# Mutating an antibody against an anti-sigma factor antagonist

The surface this antibody Fv covers runs from a small polar loop, past a pair of serines, to a hydrophobic patch of leucine, methionine and phenylalanine. It belongs to an anti-sigma factor antagonist from the Terrabacteria group.

Target sequence: MEVIQSIVQNVNVVRLAGDLDGNTAPGVQAQIMTLTSPNVKMILDMSGVSFMSSAGLRMLLVMYRTIMSQSGKVVLVGLSEDIRDTMLMTGFLDFFTYLETLDDGLKTFSL

Starting antibody: VH: DVQLQESGPSLVKPSQTLSLTCSVTGDSIKKQARSWIRKFPGNRLEYMGYVTYNGLTEYNPSLKSRISITRDTSKNQYYLDLNSVTTEDTATYYCANVELDYWGQGTLVTVSA VL: DIVLTQSPATLSVTPGNSVSLSCRASQSILRMLHWYQQKSHESPRLLIKYSSSLESGIPSRFRGRGRGTRFRLSINSVETEDFGMYFCQQLFEYPPTFGGGTKLEIK

Backbone model:
């Protein structure tokens, strides 16, 4: 599991690559938490994620709650069909703005 | 064929440390996080905590001051230490994949004077 | 912690009849609920993921449904191999918690 961070005009772009499961999600959560701050603007690029377990879903919820509690905003981009269907089936998709591409995500922040 | 097998003492005295080993055998190329769960008399299940392959842990807050979960990746073994046990820690102890999709056979540990 | 309440505690059934088991959560857990079976002297076996997804190798007579706070496990035409304990488990919030179980026994 890789976590690649970059900044595009004050937006934190965080790309995940690999499986997001009970073995990898704790480490990903720890890394993402170092990137949160008041009013953070974040795009989580999941285009490299082929599998997500319940631990991955729970990590996304913790991230969402932390960012929202600090008046930030997070959007998801690049969900595979299988992951999007899982998030829809579980009800998690209701918490997130999700878009197909990174460019679409950047437009959400007027970029 | 991957198997999880718990081992350790079946009898522990109050105030001592309960120490268990989870041995993973068979062919496995995938790095795994492992959990410990216990089942009390009367069928109540309690999730105890996990350790990831790289050593990150999270414990049930109810056990936080008494529990330690560790691993030795060279032996493919995972360990549970529960300090300062009482008779209320009598239970069947299971190791499992962190996703709880596969469980070991369990080992009964009795805490008695 | 999220409390899961299972009912009934014991359910007696003649093989061939259908049954339904209940699990109620103390707060909404969306669909983040698994069902397990545990027979005597065996470890728990995962039956259903995320309220309704049947695990590989589990017979189609098992069906789960529900969301929010109310969930059900149904067994259509119970077979003798189905007797044992059934547990629900939430994965919405750490730590994961389990229901107290329903014992399915022969009438």

All structures and binding effects here are computational predictions, with no experimental measurements behind them. Antibody residues are marked heavy or light and numbered sequentially along each chain. Each variant is built on the best design so far and compared with it, and its mutations carry forward only if it does better.

## Light L30->F, Y50->F and S53->N

Light L30 rests against target G91, F92 and F95, while light S53 grazes target M89. Light Y50 hydrogen-bonds to the target S54 backbone and lies against target S54, L57, M89 and T90. Is binding impaired by light L30->F, Y50->F and S53->N?

Yes, predicted binding is badly impaired, and the antibody cannot be placed reliably. Phenylalanine lacks tyrosine's hydroxyl, so a lost hydrogen bond is one possible cause.

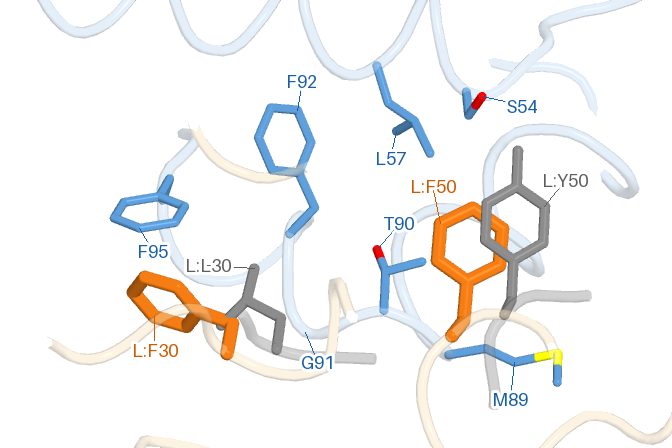
Light Y50->F and L30->F near target S54, L57, F92 and F95, with old side chains gray, new ones orange and target residues blue. In every panel, a dashed line is a polar contact in that particular model; the description keeps to bonds found in a majority of the models.

## Heavy Q32->F and E99->D, light E93->T

Heavy E99 hydrogen-bonds to target S53, S54 and the G22 backbone. Heavy Q32 only brushes target N23, as light E93 does target R58 and R65. Does combining heavy Q32->F and E99->D with light E93->T strengthen binding?

No, modelled binding gets much weaker, and no dependable complex emerges. Heavy E99 has the most to lose, though this variant cannot separate the mutations.

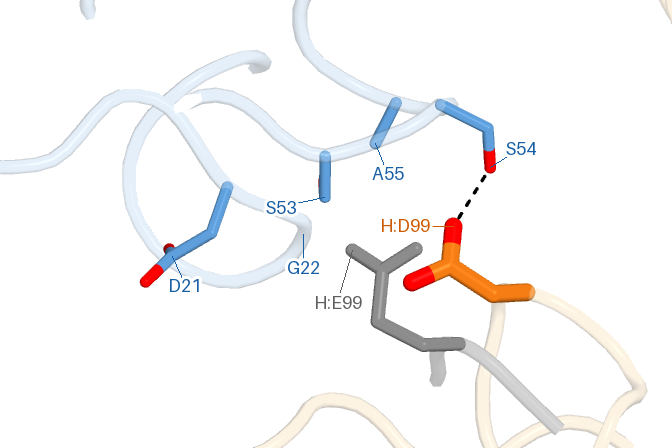
Heavy E99->D beside target G22, S53 and S54.

## Heavy T52->A, light F92->S and E93->D

Heavy T52 touches target P26, light F92 nestles against target L61 and F92, and light E93 skims target R58 and R65. Does the variant with heavy T52->A, light F92->S and light E93->D show enhanced affinity?

No, predicted affinity is greatly diminished, and the binding geometry is uncertain. All three side chains shrink, and serine in particular seems a poor cover for a hydrophobic patch.

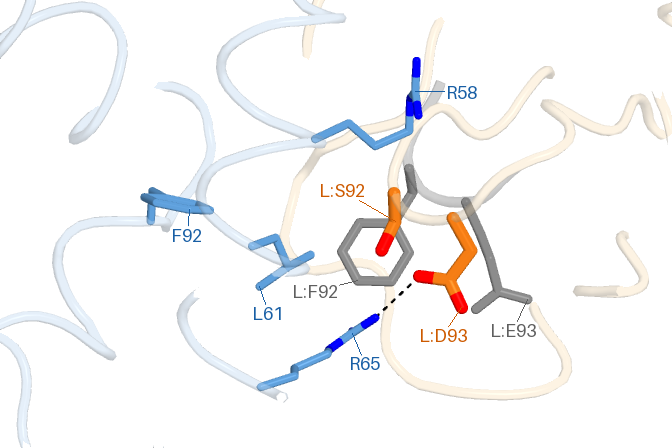
Light F92->S and E93->D with target R58, L61, R65 and F92.

## Light L30->D, Y50->F and Y94->R

Light L30 covers target G91, F92 and F95, light Y50 bonds to the target S54 backbone, and light Y94 just reaches target R58. How does binding shift, if at all, with light L30->D, Y50->F and Y94->R?

It shifts far downward in the prediction, leaving no trustworthy structure. A charge beside phenylalanines, a missing hydroxyl and an arginine near another arginine could each contribute.

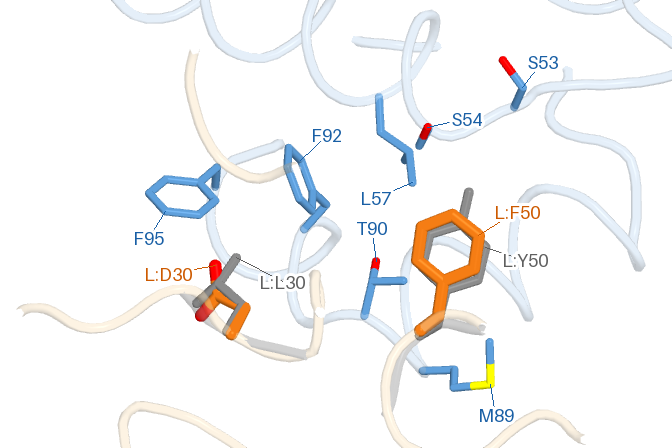
Light Y50->F and L30->D with target S54, L57, F92 and F95.

## Heavy E99->D

From CDR-H3, heavy E99 reaches target S53, S54 and the G22 backbone with hydrogen bonds. Is binding impaired by heavy E99->D alone?

Yes, computed binding is severely impaired, with no clear placement on the target. Aspartate keeps the charge but is one carbon shorter, which suggests that the carboxylate needs glutamate's reach. This mutation could by itself account for the earlier loss in combination.

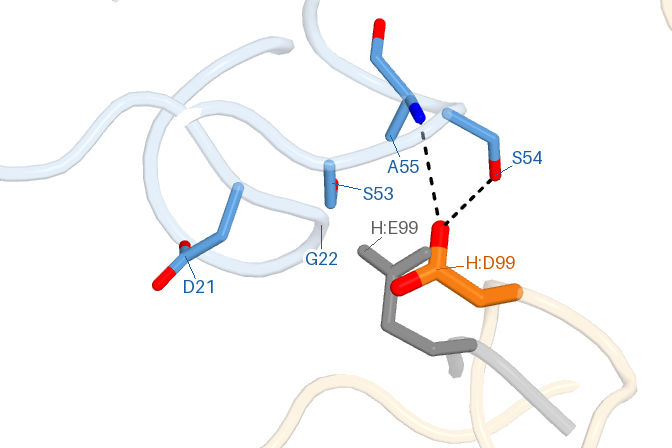
Heavy E99->D among target G22, S53, S54 and A55.

## Heavy V98->T

Next door in CDR-H3, heavy V98 sits against target G22. Does heavy V98->T strengthen binding to the target?

Yes, it strengthens predicted binding and is kept. Threonine still meets target G22, while heavy T52 gains contact with target N23 and heavy E99 gains a hydrogen bond to the target S54 backbone. Threonine has nearly valine's shape, with a hydroxyl replacing a methyl, so it may suit this polar loop without needing more room.

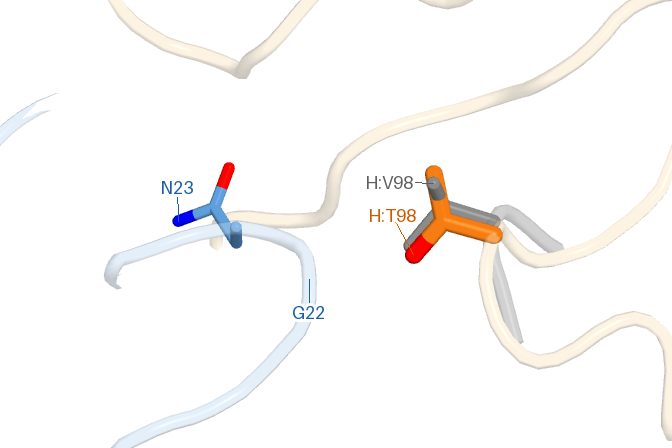
Heavy V98->T next to target G22 and N23.

## Heavy L56->I, light R31->Y and L91->A

Heavy L56 leans on target P26. Light R31 hydrogen-bonds to the target M89 backbone and pairs backbone to backbone with target T90. Light L91 touches target S54, and its backbone bonds to target R58. Does the variant with heavy L56->I, light R31->Y and light L91->A show enhanced affinity?

Yes, predicted affinity is enhanced, and all three mutations carry forward. Heavy I56 stays on target P26. Light Y31 gives up the bond to target M89, keeps the backbone pairing and lies against target T90 and G91. Light A91 only grazes target S54. A flat ring over a glycine is a plausible gain, but no mutation can be credited individually.

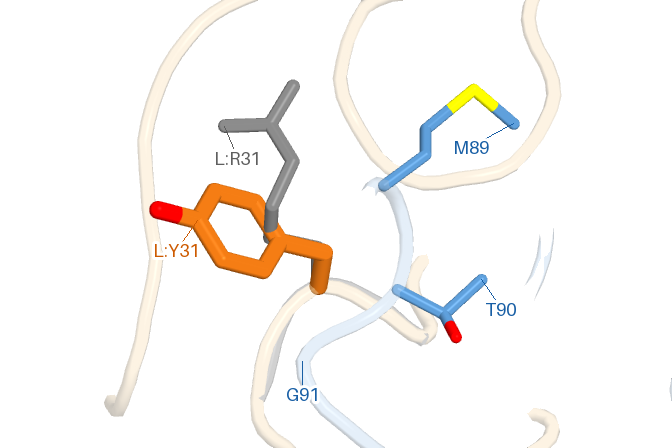
Light R31->Y with target M89, T90 and G91.

## Heavy Q32->F and T98->L, light S53->T

Heavy T98 contacts target G22, while heavy Q32 and light S53 make glancing contact with target N23 and M89, respectively. How does binding shift, if at all, with heavy Q32->F, heavy T98->L and light S53->T?

Predicted binding drops sharply, and the model offers no convincing complex. Two larger hydrophobic side chains may crowd the target's polar loop.

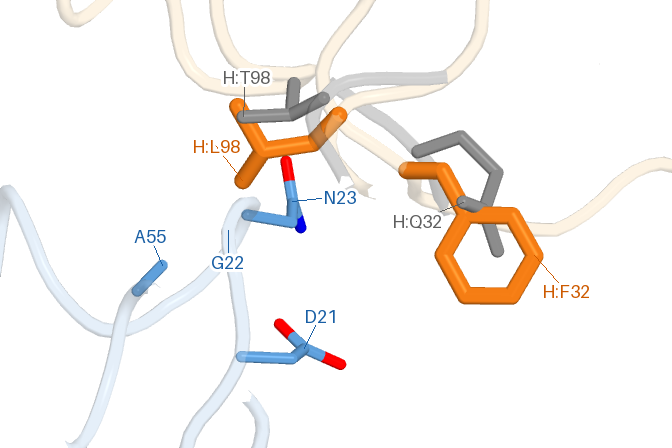
Heavy T98->L and Q32->F near target G22 and N23.

## Heavy Q32->F and T98->L, light Y94->L

Heavy Q32 and T98 face target N23 and G22, and light Y94 brushes target R58. Is binding impaired when heavy Q32->F and T98->L come with light Y94->L?

Yes, modelled binding is heavily impaired, again without a reliable structure. The shared heavy pair becomes the likelier cause, although neither member is tested alone.

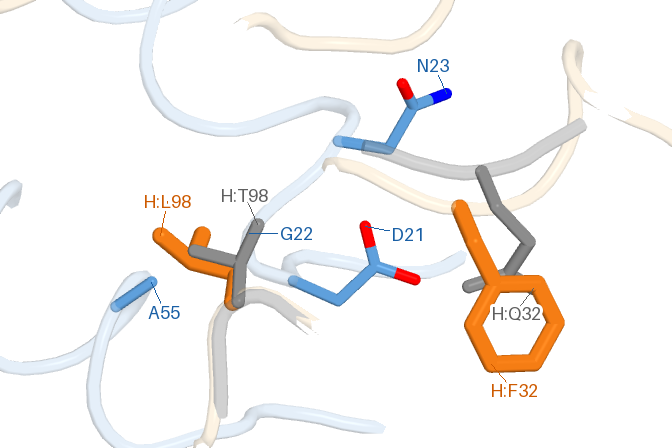
Heavy T98->L and Q32->F with target D21, G22, N23 and A55.

## Light P96->L

Light P96, in CDR-L3, has no consistent contact with the target. Does light P96->L strengthen binding?

Yes, binding is predicted to strengthen, and the mutation joins the best design so far. Light L96 now rests against target R58. Arginine has a hydrocarbon stem below its charged tip, which may give leucine a useful surface. Removing proline could also let the loop adjust.

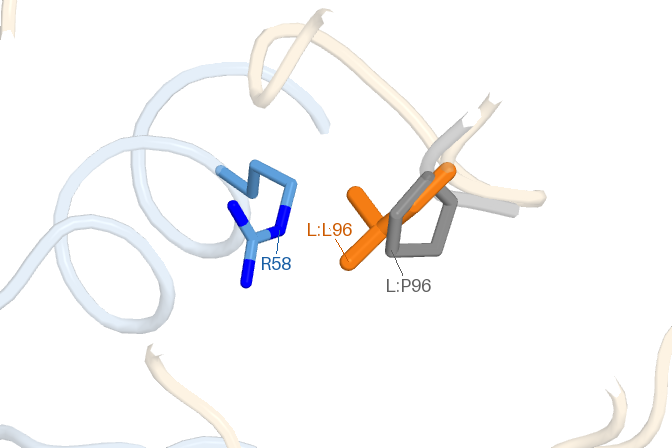
Light P96->L beside target R58.

## Heavy E99->N

Heavy E99 now sits against target S53 and S54, hydrogen-bonding to both and to the backbone of target S54 and A55. Does the heavy E99->N variant show enhanced affinity over the best design so far?

No, computed affinity is far lower, and the antibody's position is unresolved. Backbone NH groups at the start of a helix often welcome a carboxylate. Asparagine lacks the charge and, like aspartate, probably falls short of the site.

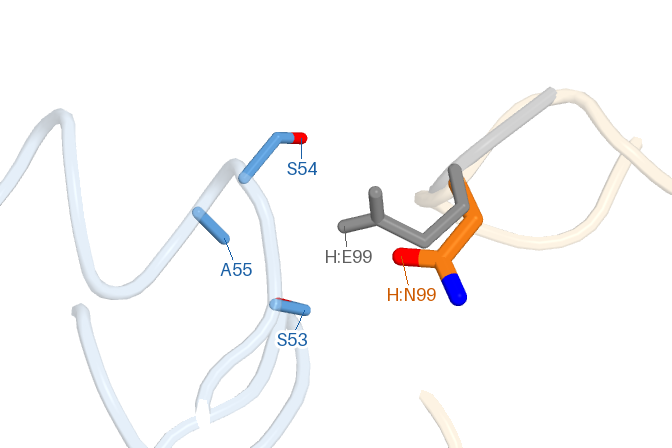
Heavy E99->N with target S53, S54 and A55.

## Light F92->L

In CDR-L3, light F92 presses against target L61 and F92. How does binding shift, if at all, with light F92->L?

Predicted binding hardly shifts, so phenylalanine stays. Leucine reaches the same two residues, though light L30 loses touch with target G91. The position seems to accept a sizeable hydrophobic side chain with or without a ring.

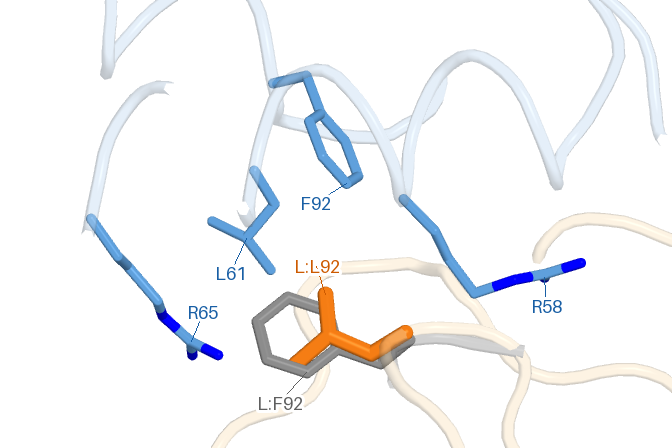
Light F92->L near target L61 and F92.

## Light Y50->K

Light Y50, in CDR-L2, fits against target S54, L57, M89 and T90 and hydrogen-bonds to the target S54 backbone. Is binding impaired by light Y50->K?

Yes, it is predicted to be greatly impaired. The antibody docks differently, with light K50 forming a salt bridge to target D19. Flexible, charged lysine probably cannot replace a ring on that largely nonpolar surface, and the new salt bridge does not appear to compensate.

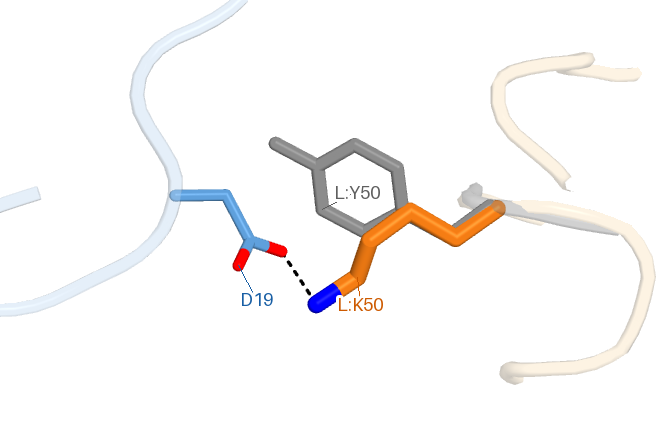
Light Y50->K with target D19.

## Heavy T98->H, light L30->R and Y94->L

Heavy T98 meets target G22, light L30 covers target G91, F92 and F95, and light Y94 skims target R58. Does combining heavy T98->H with light L30->R and Y94->L strengthen binding?

No, modelled binding gets much weaker, and the antibody sits differently. Heavy H98 lands on target T24, P26 and G27, light R30 on target F51, and light L94 on target A55. Extra bulk at the loop or a charge at the hydrophobic patch may disfavor the earlier arrangement.

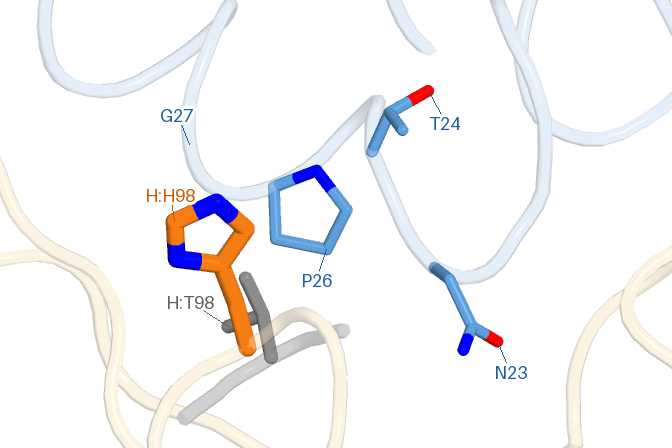
Heavy T98->H with target N23, T24, P26 and G27.

## Heavy K31->E and T98->L, light F92->L

The backbone of heavy K31 hydrogen-bonds to target N23. Heavy T98 touches target G22, and light F92 touches target L61 and F92. Does the variant with heavy K31->E, heavy T98->L and light F92->L show enhanced affinity?

No, expected affinity is much diminished. Light L92 keeps its partners, heavy L98 spans target G22 and P26, and heavy E99 gains packing with target A55. Around target N23, however, heavy E31 hardly makes contact, heavy A33 and T52 lose their packing, and heavy Y53 loses its backbone hydrogen bond. Since light F92->L alone changes little, the heavy mutations are the likelier cause.

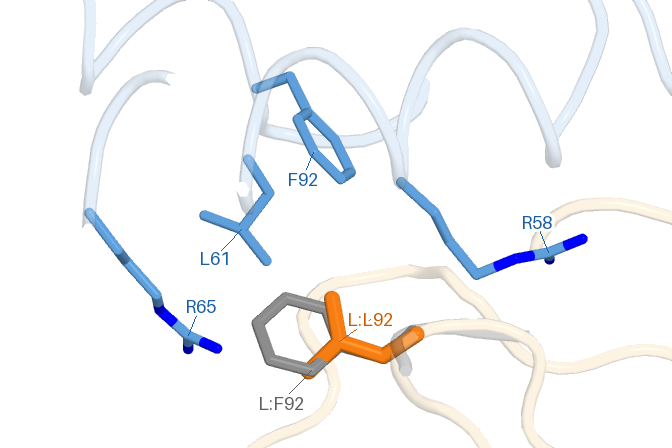
Light F92->L among target R58, L61, R65 and F92.

## Heavy Y53->F

Heavy Y53, in CDR-H2, hydrogen-bonds through its backbone to target N23. How does binding shift, if at all, with heavy Y53->F?

It stays about the same in the prediction, so tyrosine remains. Heavy F53 makes the same backbone bond, suggesting that the hydroxyl contributes little here.

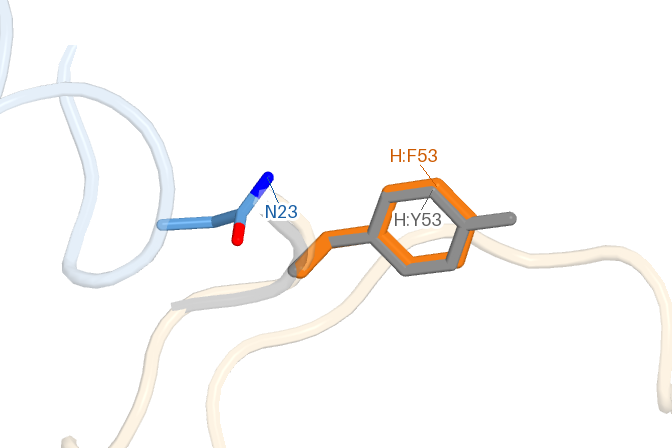
Heavy Y53->F beside target N23.

## Heavy K31->T, Y50->F and T98->Y

Heavy K31 bonds through its backbone to target N23, heavy Y50 leans on target P26, and heavy T98 meets target G22. Is binding impaired by heavy K31->T, Y50->F and T98->Y?

Yes, predicted binding is severely impaired, with no credible docking. Tyrosine may be too large for heavy position 98, as leucine and histidine may be, but each comes with other mutations.

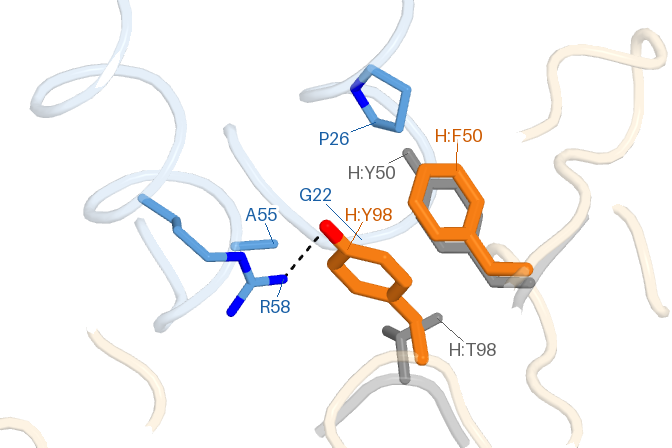
Heavy T98->Y and Y50->F with target G22, P26, A55 and R58.

## Heavy K31->L, light F92->Q and Y94->Q

The heavy K31 backbone holds target N23, light F92 covers target L61 and F92, and light Y94 grazes target R58. Does combining heavy K31->L with light F92->Q and Y94->Q strengthen binding?

No, computed binding gets far weaker. Heavy L31 scarcely reaches target N23, and heavy A33 loses its backbone bond there. Light Q92 keeps target L61 but loses target F92, light L30 loses target G91, and light Q94 still only grazes target R58. Loosening at both ends of the interface may explain the drop.

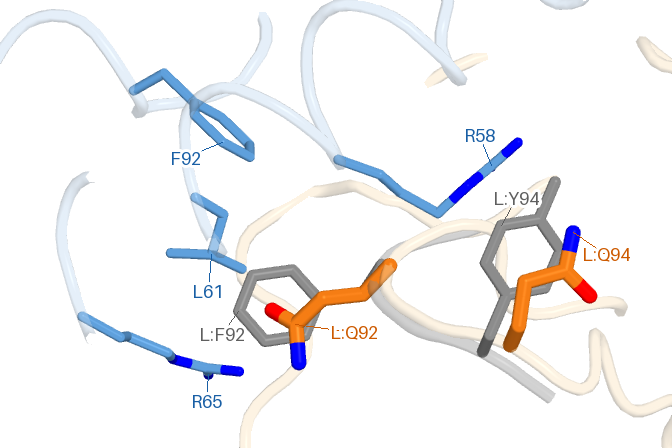
Light F92->Q and Y94->Q with target R58, L61, R65 and F92.

## What this target wants from a binder

The best design overall carries heavy L56->I and V98->T with light R31->Y, L91->A and P96->L. It is predicted to bind far better than the starting antibody.

Final sequence: VH: DVQLQESGPSLVKPSQTLSLTCSVTGDSIKKQARSWIRKFPGNRLEYMGYVTYNGITEYNPSLKSRISITRDTSKNQYYLDLNSVTTEDTATYYCANTELDYWGQGTLVTVSA VL: DIVLTQSPATLSVTPGNSVSLSCRASQSILYMLHWYQQKSHESPRLLIKYSSSLESGIPSRFRGRGRGTRFRLSINSVETEDFGMYFCQQAFEYPLTFGGGTKLEIK

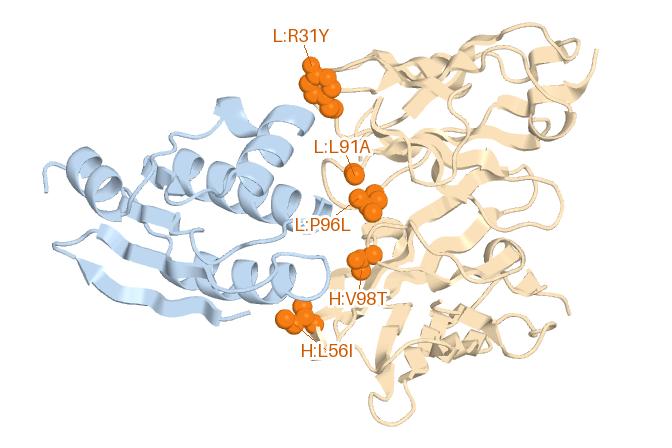
The final complex, with the target pale blue, the antibody pale orange and side chains that differ from the start as orange spheres.

On the polar side, the predictions favor glutamate at heavy 99, long enough to hydrogen-bond with target S53, S54 and A55, and a small, polar threonine at heavy 98 against target G22. The backbones of heavy K31, A33 and Y53 hold target N23, while heavy Y50, T52 and I56 gather around target P26.

On the hydrophobic side, they favor nonpolar cover from light L30 and M32, with phenylalanine or leucine at light 92, all meeting target F92. Light Y50 supplies both a ring and a hydrogen bond, and light Y31 lies over target T90 and G91. Leucine at light 96 adds packing against target R58. In the final model, the light A91 backbone also bonds to that arginine, and light E93 forms a salt bridge with target R65.

The predictions argue most directly against shortening heavy E99 or putting lysine at light 50. Less certainly, because the evidence comes from combined mutations, they disfavor bulk at heavy 98, charge at light 30 and polar side chains at light 92.